The starting design was a 119-residue nanobody (VHH) with no reliably modelled position on its target, an anti-anti-sigma regulatory factor from Thermotogae.

Target: MFEFKKANDEIGVISLVKRARITGEMSANFRKWQETVDLKSCSTVIVDGNNIEFIDSMGIAALISIYKTVSAKGSDLILVNLSEEIKKLLNTLRLDRLFIIKNCSVVEAIKDLC

Starting design: DVQLVESGGGLVQAGGSLRLSCAASGFTSNVYKMYWGRQAPGKGREWVSGINSILGTIYYADSVKGRFTISRDNAKNTLYLQMNNLKPEDTALYYCARRELGFNGEKYWGQGTQVTVSS

Structure prediction before any mutation:
């Protein structure tokens, strides 16, 4: 369900392989899965929200965990392709003060075009 | 308008110390990360140390832990890097960088200050 791919030696991309809601068991699986990913090898980690229909508090806790891992080595976490509903949720929770949130494609983010 | 200016670099013998400064001006956001990076001749840029303005957390690369100390003077809008027990492999162009967080997302770099450690 979850996928991590290196776009190059410096940039990793986290995505869902198909549309899903990150709630209940799925959010617990996301949190557990991200702990197995070698985020430390990347200077930039991009989370592609294209297939994320919704995310609950446990799924958000997983994003915060990813943020902490990436920040500890001076790397950036960038969220792209988020739905308006998810962006509003992050703003309401004031998590826009921790994350870099861009309205662009993964390709544009990799090229730093947004 | 916005500017990051590094200073304090120079030539120093192994075992010596230097203190780098990065003066920031013109920035309006108070939600950001700032950090020091370095680039050795013929190598890519490396992350050295950083600080988050909101959380206040401080991080170091393993290669500099225990020798380098990052700090901020908020009144002067200046980031510092105290470098002790310098080694020849610390020789590099040192630059500060600022990443604004949230929907701004902009990243800014200084021009850098050269540090050369002789053996």
């Amino acid at each position: 369900m979850f996928e991590f791919k290196k776009a190059n030696d410096e940039i990793g991309v986290i995505s869902l392989v198909k549309r899903a809601r990150i709630t209940g068991e799925m959010s617990a699986n996301f949190r557990k899965w991200q702990e197995t990913v070698d985020l430390k090898s990347c200077s930039t980690v991009i989370v592609d929200g294209n297939n994320i229909e919704f995310i609950d508090s446990m799924g958000i806790a997983a994003l915060i965990s990813i943020y902490k891992t990436v920040s500890a080595k001076g790397s950036d976490l960038i969220l792209v392709n988020l739905s308006e509903e998810i962006k509003k949720l992050l703003n309401t929770l004031r998590l826009d003060r921790l994350f870099i949130i861009k309205n662009c494609s993964v390709v544009e983010a990799i090229k730093d075009l947004c | 308008d916005v500017q990051l200016v590094e200073s304090g670099g120079g030539l120093v013998q192994a075992g010596g110390s230097l203190r780098l400064s990065c003066a920031a001006s013109g920035f309006t956001s108070n939600v950001y990360k700032m950090y020091w990076g370095r680039q050795a001749p013929g190598k890519g840029r490396e992350w050295v140390s950083g600080i988050n303005s909101i959380l206040g957390t401080i991080y170091y690369a393993d290669s500099v832990k225990g020798r380098f100390t990052i700090s901020r003077d908020n009144a002067k809008n200046t980031l510092y890097l105290q470098m002790n027990n310098l080694k020849p492999e610390d020789t590099a162009l040192y630059y500060c960088a600022r990443r604004e967080l949230g929907f701004n997302g902009e990243k800014y770099w200084g021009q850098g200050t050269q540090v050369t450690v002789s053996s």

All structures and outcomes were computed predictions, and none was confirmed by experiment. Residues were numbered sequentially along each chain, not by an antibody scheme. Each mutant was made from, and compared with, the best design so far, called the working design.

## Mutant 1

Carrying I54→D in CDR2, the nanobody was predicted to bind more strongly than the start, and this became the working design. A defined pose appeared, with D54 lying against target R97 in a salt bridge. Pairing these charges plausibly helped to settle the complex.

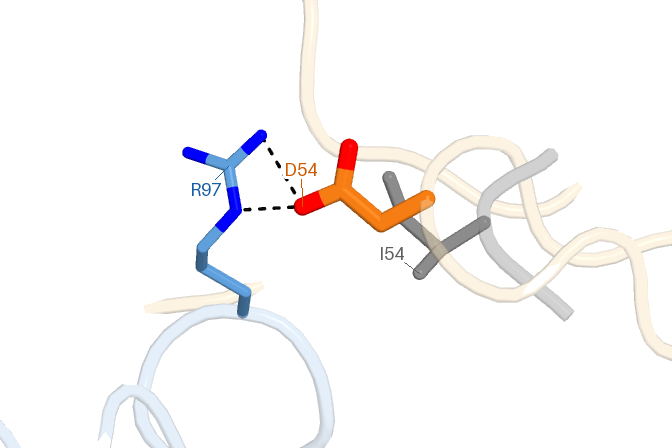
I54→D beside target R97, with the old side chain gray, the new one orange and the target blue. The close-ups each come from a single predicted structure, whose polar contacts are dashed; the description keeps to bonds found in a majority of the models.

## Mutant 2

Relative to the working design, D54→W + F103→Q + N104→W seemed to strongly disfavor the modelled complex. Previously, D54 had paired with target R97, F103 had touched target K87, D96 and I101, and N104 had shared a backbone hydrogen bond with I101. No dependable pose remained, and no single edit could be blamed.

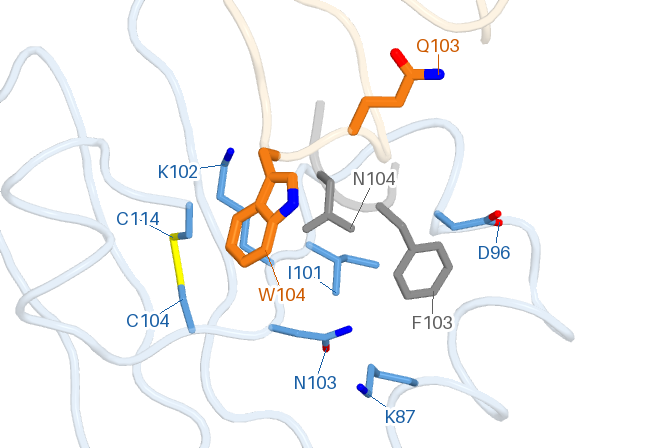
F103→Q + N104→W laid onto the earlier pose, near target K87, D96, I101 and K102.

## Mutant 3

For the K107→Y mutant in CDR3, predicted binding strength shrank. The lysine had formed a salt bridge with D76 on a target strand, whereas the uncharged tyrosine found no lasting partner. Binder Y59 also left target S71 and replaced framework W47 against target K73 and G74.

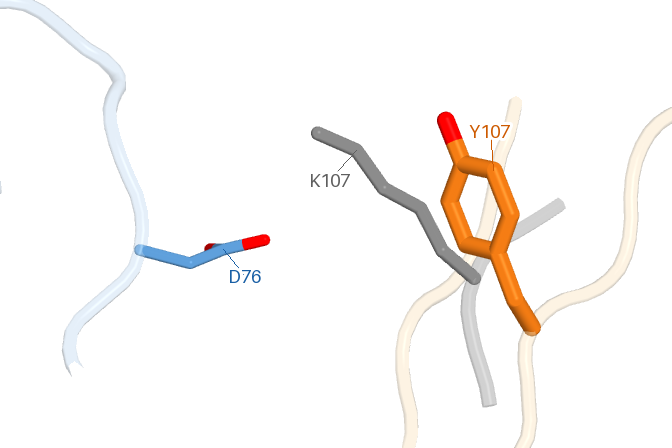
K107→Y beside target D76.

## Mutant 4

With R99→P in CDR3, the complex was expected to be far less stable. The arginine had rested against target I100 and formed a salt bridge with D76, despite the like charge of target K102 nearby. Proline removed the charge and restricted the backbone, and the pose became uncertain.

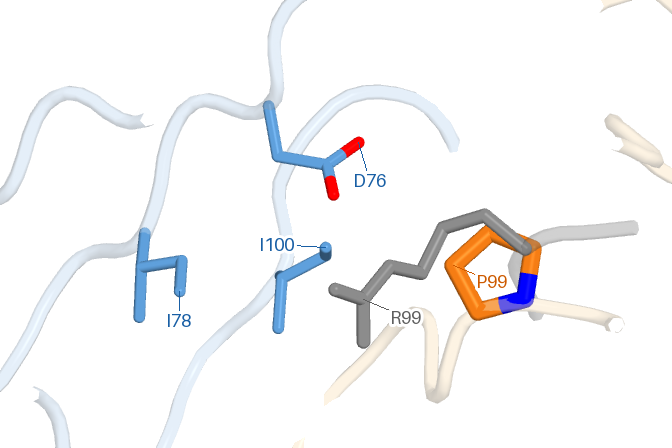
R99→P near target D76, I78 and I100.

## Mutant 5

Carrying N104→G in CDR3, the nanobody was predicted to bind about as well as before, and the edit was not kept. Glycine preserved the backbone hydrogen bond with target I101 and added one to K102, suggesting that the asparagine side chain was dispensable.

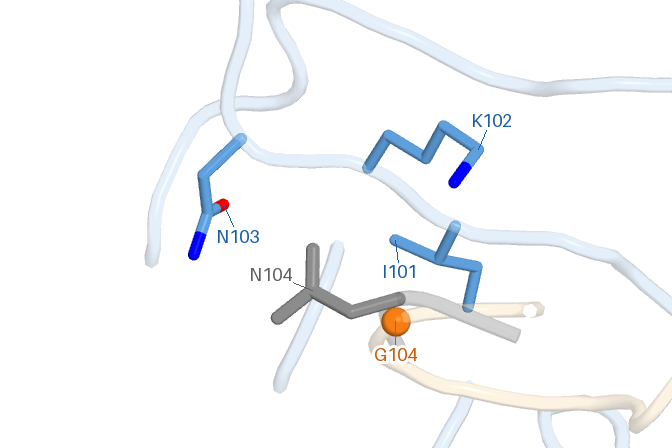
N104→G near target I101, K102 and N103.

## Mutant 6

Relative to the working design, R99→Y was computed to greatly disfavor complex formation. The nanobody could no longer be placed reliably. Tyrosine offered bulk, but presumably could not replace the arginine's charge pairing with target D76.

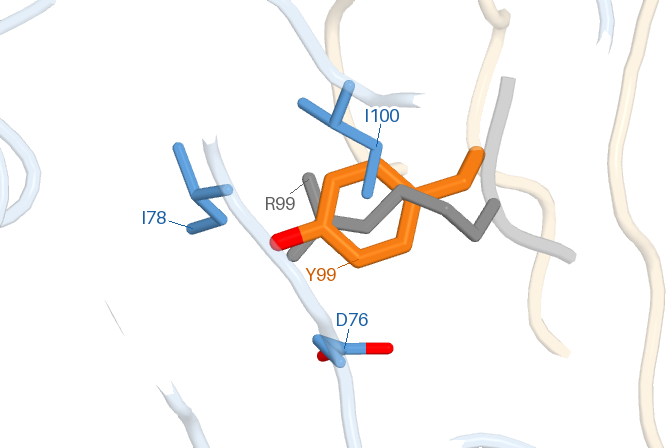
R99→Y near target D76, I78 and I100.

## Mutant 7

For G102→I in CDR3, predicted binding strength fell sharply. The glycine backbone had hydrogen-bonded to the backbones of target D96, F99 and I101, and isoleucine left no settled pose. So close an approach probably left little room for a branched side chain.

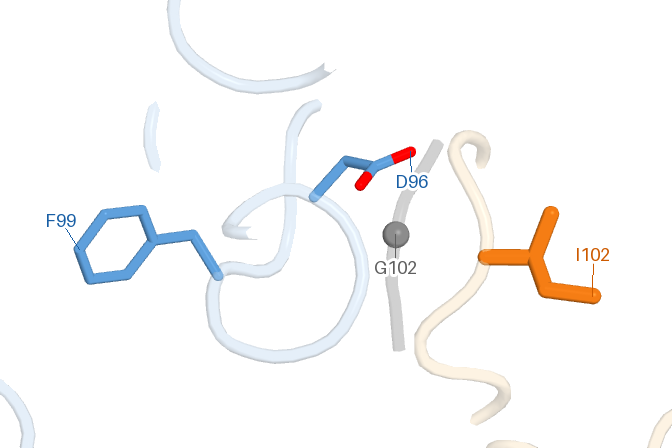
G102→I near target D96 and F99.

## Mutant 8

With N52→F + F103→E + N104→E, the complex was expected to be less stable. In CDR2, position 52 exchanged a hydrogen bond to target Y67 for contact with S71. E103 traded aromatic packing for a salt bridge with target K87, while E104 added contacts with target K102 and N103. The gains apparently fell short of the losses, though the edits' effects were not separated.

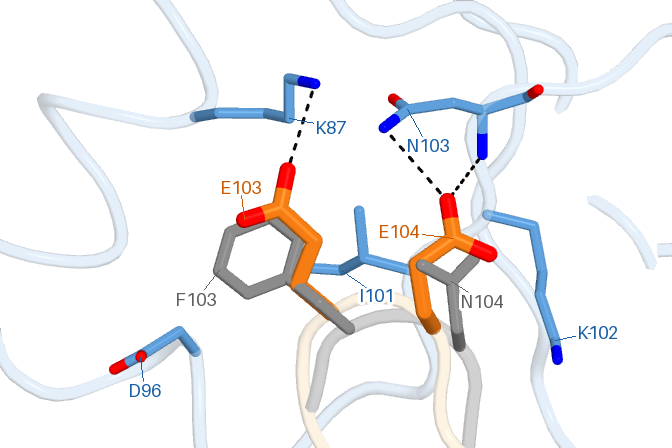
F103→E + N104→E near target K87, D96, I101, K102 and N103.

## Mutant 9

Carrying R99→F, the nanobody was predicted to be a much weaker binder. The contacts with target D76 and I100 gave way to an unresolved pose. As with tyrosine, a neutral ring seemed a poor partner for the aspartate.

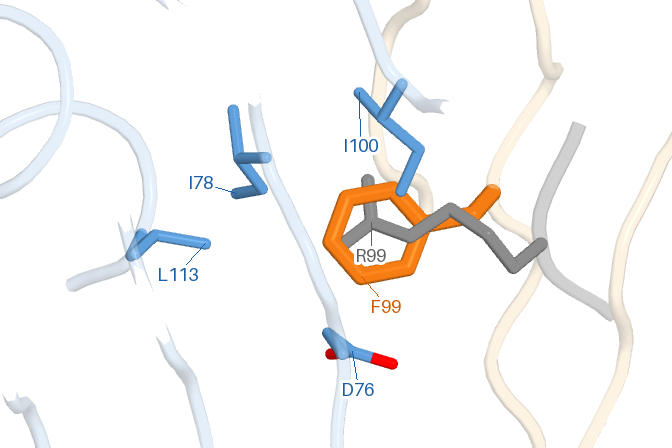
R99→F near target D76, I78, I100 and L113.

## Mutant 10

Relative to the working design, G105→W in CDR3 seemed to heavily disfavor the modelled complex. The glycine had made a backbone hydrogen bond to target K102, and no credible pose survived its replacement. The large ring may have crowded the interface or reshaped the loop.

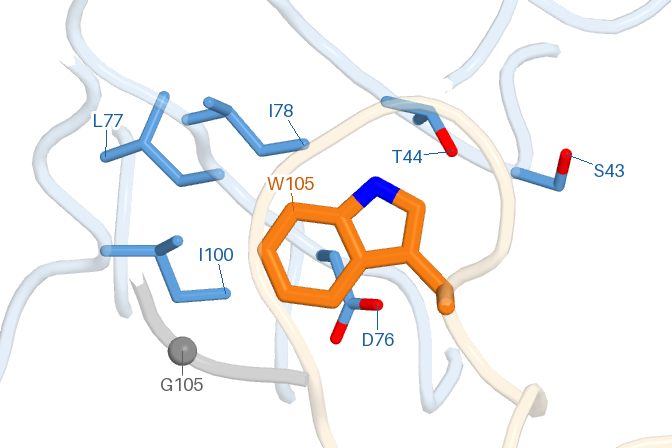
G105→W laid onto the earlier pose, near target S43, T44, D76, L77, I78 and I100.

## Mutant 11

For N52→D, predicted binding strength grew, and the edit was carried forward. Aspartate, similar in size to asparagine, kept the hydrogen bond to target Y67. Binder K33 and L55 gained contact with that helix residue and K33 hydrogen-bonded to target S71, although binder L101 lost contact with target R97. The benefit may have come from closer seating against the helix.

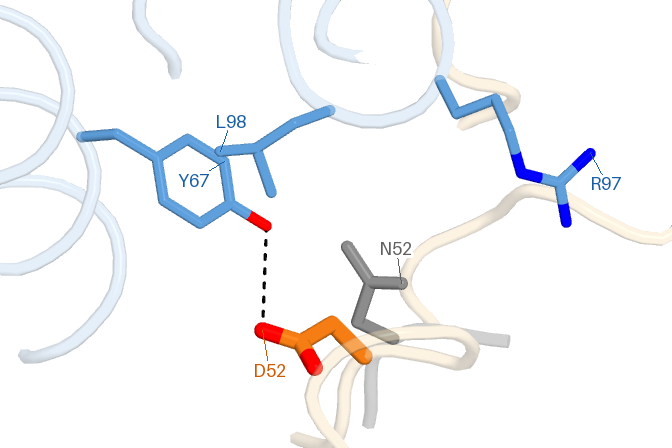
N52→D near target Y67, R97 and L98.

## Mutant 12

With N104→E, the complex was expected to be about as stable as before, so the working design stayed unchanged. N104 had by now only grazed target I101 and K102. Glutamate hydrogen-bonded to the backbones of target I101 and N103 and lay against K102, which also paired with binder E106. These extra contacts brought no evident benefit.

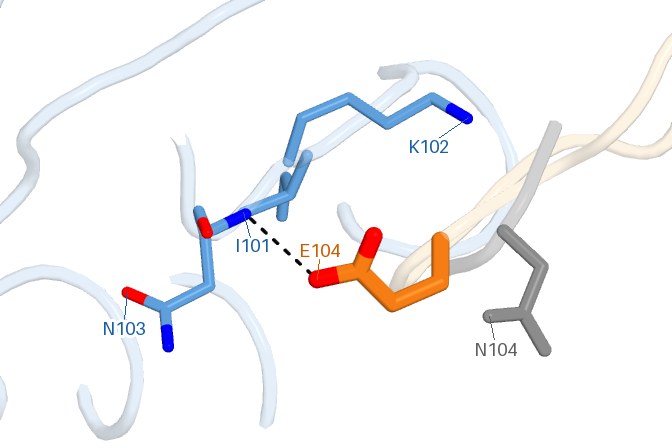
N104→E near target I101, K102 and N103.

## Mutant 13

Carrying V31→I + D54→V + F103→Y, the nanobody was predicted to bind more strongly, and all three edits were kept. Position 31 in CDR1 still touched target R97, and the ring at 103 still met target D96 and I101. Position 54 exchanged its R97 salt bridge for hydrophobic contact with target L98, while binder L55 reached target K68. No edit could be credited alone, but the salt bridge was evidently unnecessary in this background.

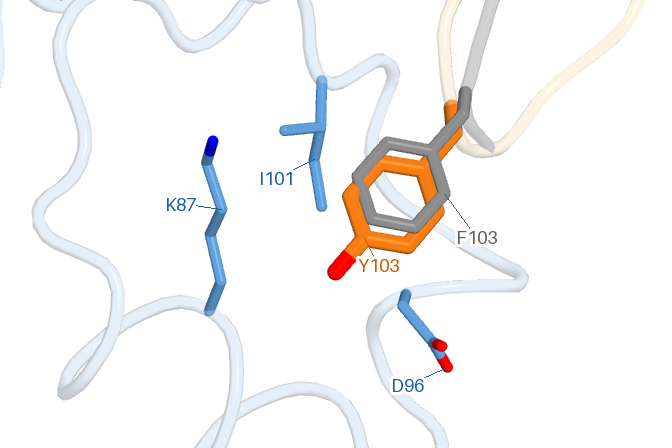
F103→Y near target K87, D96 and I101.

## Mutant 14

Relative to the working design, Y59→V in CDR2 was computed to strongly disfavor complex formation. Tyrosine had covered S71 and A72 on the target helix, whereas valine reached only A72. The shorter side chain probably covered too little of this surface.

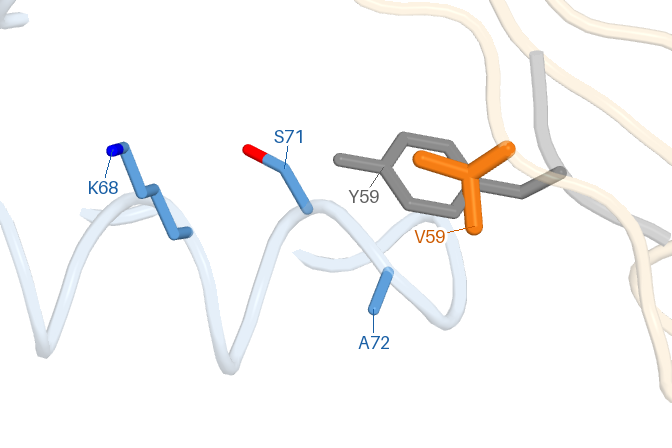
Y59→V near target K68, S71 and A72.

## Mutant 15

For I31→S, predicted binding strength rose, and this mutant became the working design. Both residues touched target R97, so the contacts did not explain the gain. A small polar side chain may simply have suited that charged neighbor better.

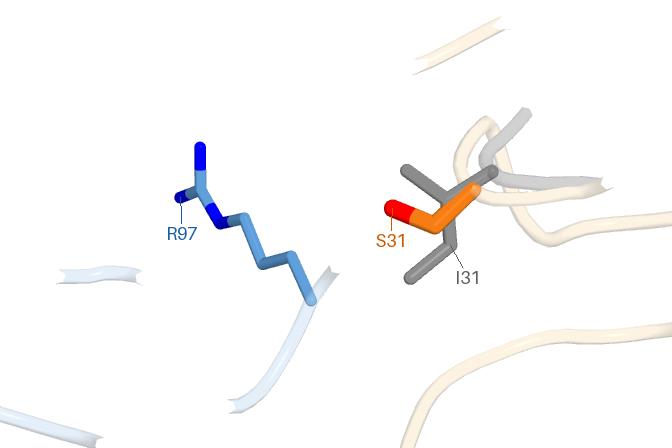
I31→S beside target R97.

## Mutant 16

With K33→W in CDR1, the complex was expected to be much less stable. The lysine had lain against target Y67, hydrogen-bonded to S71 and the S75 backbone, and formed a salt bridge with D76. Tryptophan merely touched S71, suggesting that this polar site needed a slender, positively charged donor.

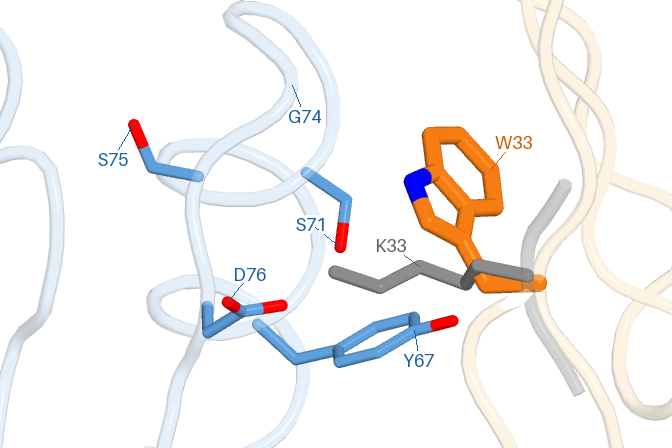
K33→W near target Y67, S71, G74, S75 and D76.

## Mutant 17

Carrying R99→N, the nanobody was predicted to bind far more weakly. Asparagine hydrogen-bonded to target D76 but lacked the salt bridge and the packing against I100. Binder K33 also lost its contacts with target Y67, S75 and D76. New contacts from binder S53, E100 and L101 did not compensate, implying that the arginine's charge and reach mattered.

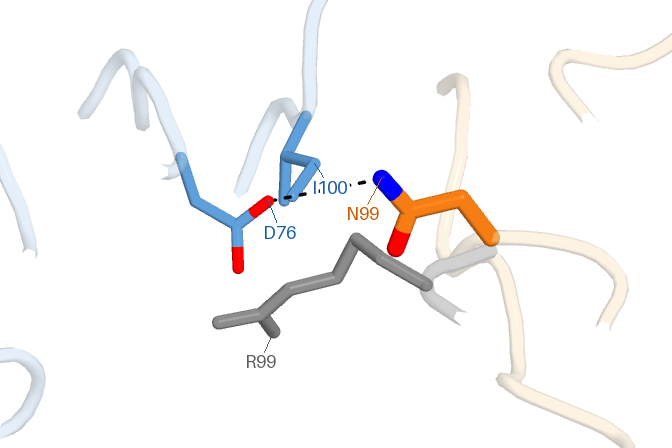
R99→N near target D76 and I100.

## Mutant 18

Relative to the working design, L101→F in CDR3 seemed to greatly disfavor the modelled complex. Leucine had nestled against target L98 and I100, whereas phenylalanine met R97 instead, and binder K33 lost contact with target Y67. The rigid ring probably fitted this hydrophobic patch poorly.

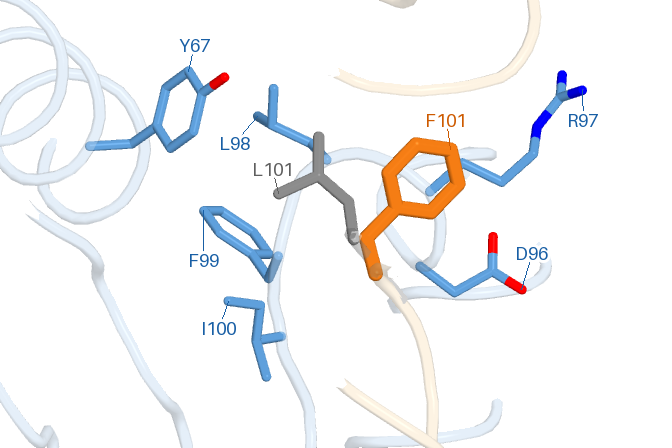
L101→F near target Y67, R97, L98 and I100.

## The best design

Mutant 15 was the best overall, with a confidently modelled interface and far better predicted binding than the start. Its net edits were V31→S + N52→D + I54→V + F103→Y.

Final design: DVQLVESGGGLVQAGGSLRLSCAASGFTSNSYKMYWGRQAPGKGREWVSGIDSVLGTIYYADSVKGRFTISRDNAKNTLYLQMNNLKPEDTALYYCARRELGYNGEKYWGQGTQVTVSS

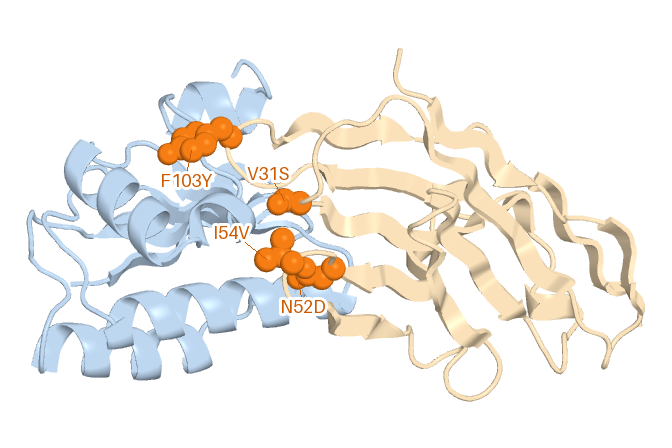
The final complex, with the target pale blue, the binder pale orange and side chains that differ from the start as orange spheres.

## What the target wanted

The predictions favored positive charge around target D76, supplied by binder K33, R99 and K107. Every neutral replacement tried at these positions fared worse. They also favored leucine at 101 against target L98 and I100, and glycine at 102 for backbone pairing with target F99 and I101. An aromatic ring at 103, against target K87 and I101, appeared suitable, although that position was only edited alongside others.

Along the target's Y67–A72 stretch, the predictions favored aspartate at 52 to hydrogen-bond with Y67 and tyrosine at 59 to cover S71 and A72, with binder W47 and L55 adding packing. Serine was preferred to isoleucine at 31. Position 54 accommodated aspartate facing target R97 or, with accompanying edits, valine facing L98, and position 104 tolerated glycine or glutamate without gain.

The edits to avoid, by these predictions, were those that removed a charge partner of target D76, shortened binder Y59, put a ring at binder 101, or replaced binder G102 or G105 with a bulky residue.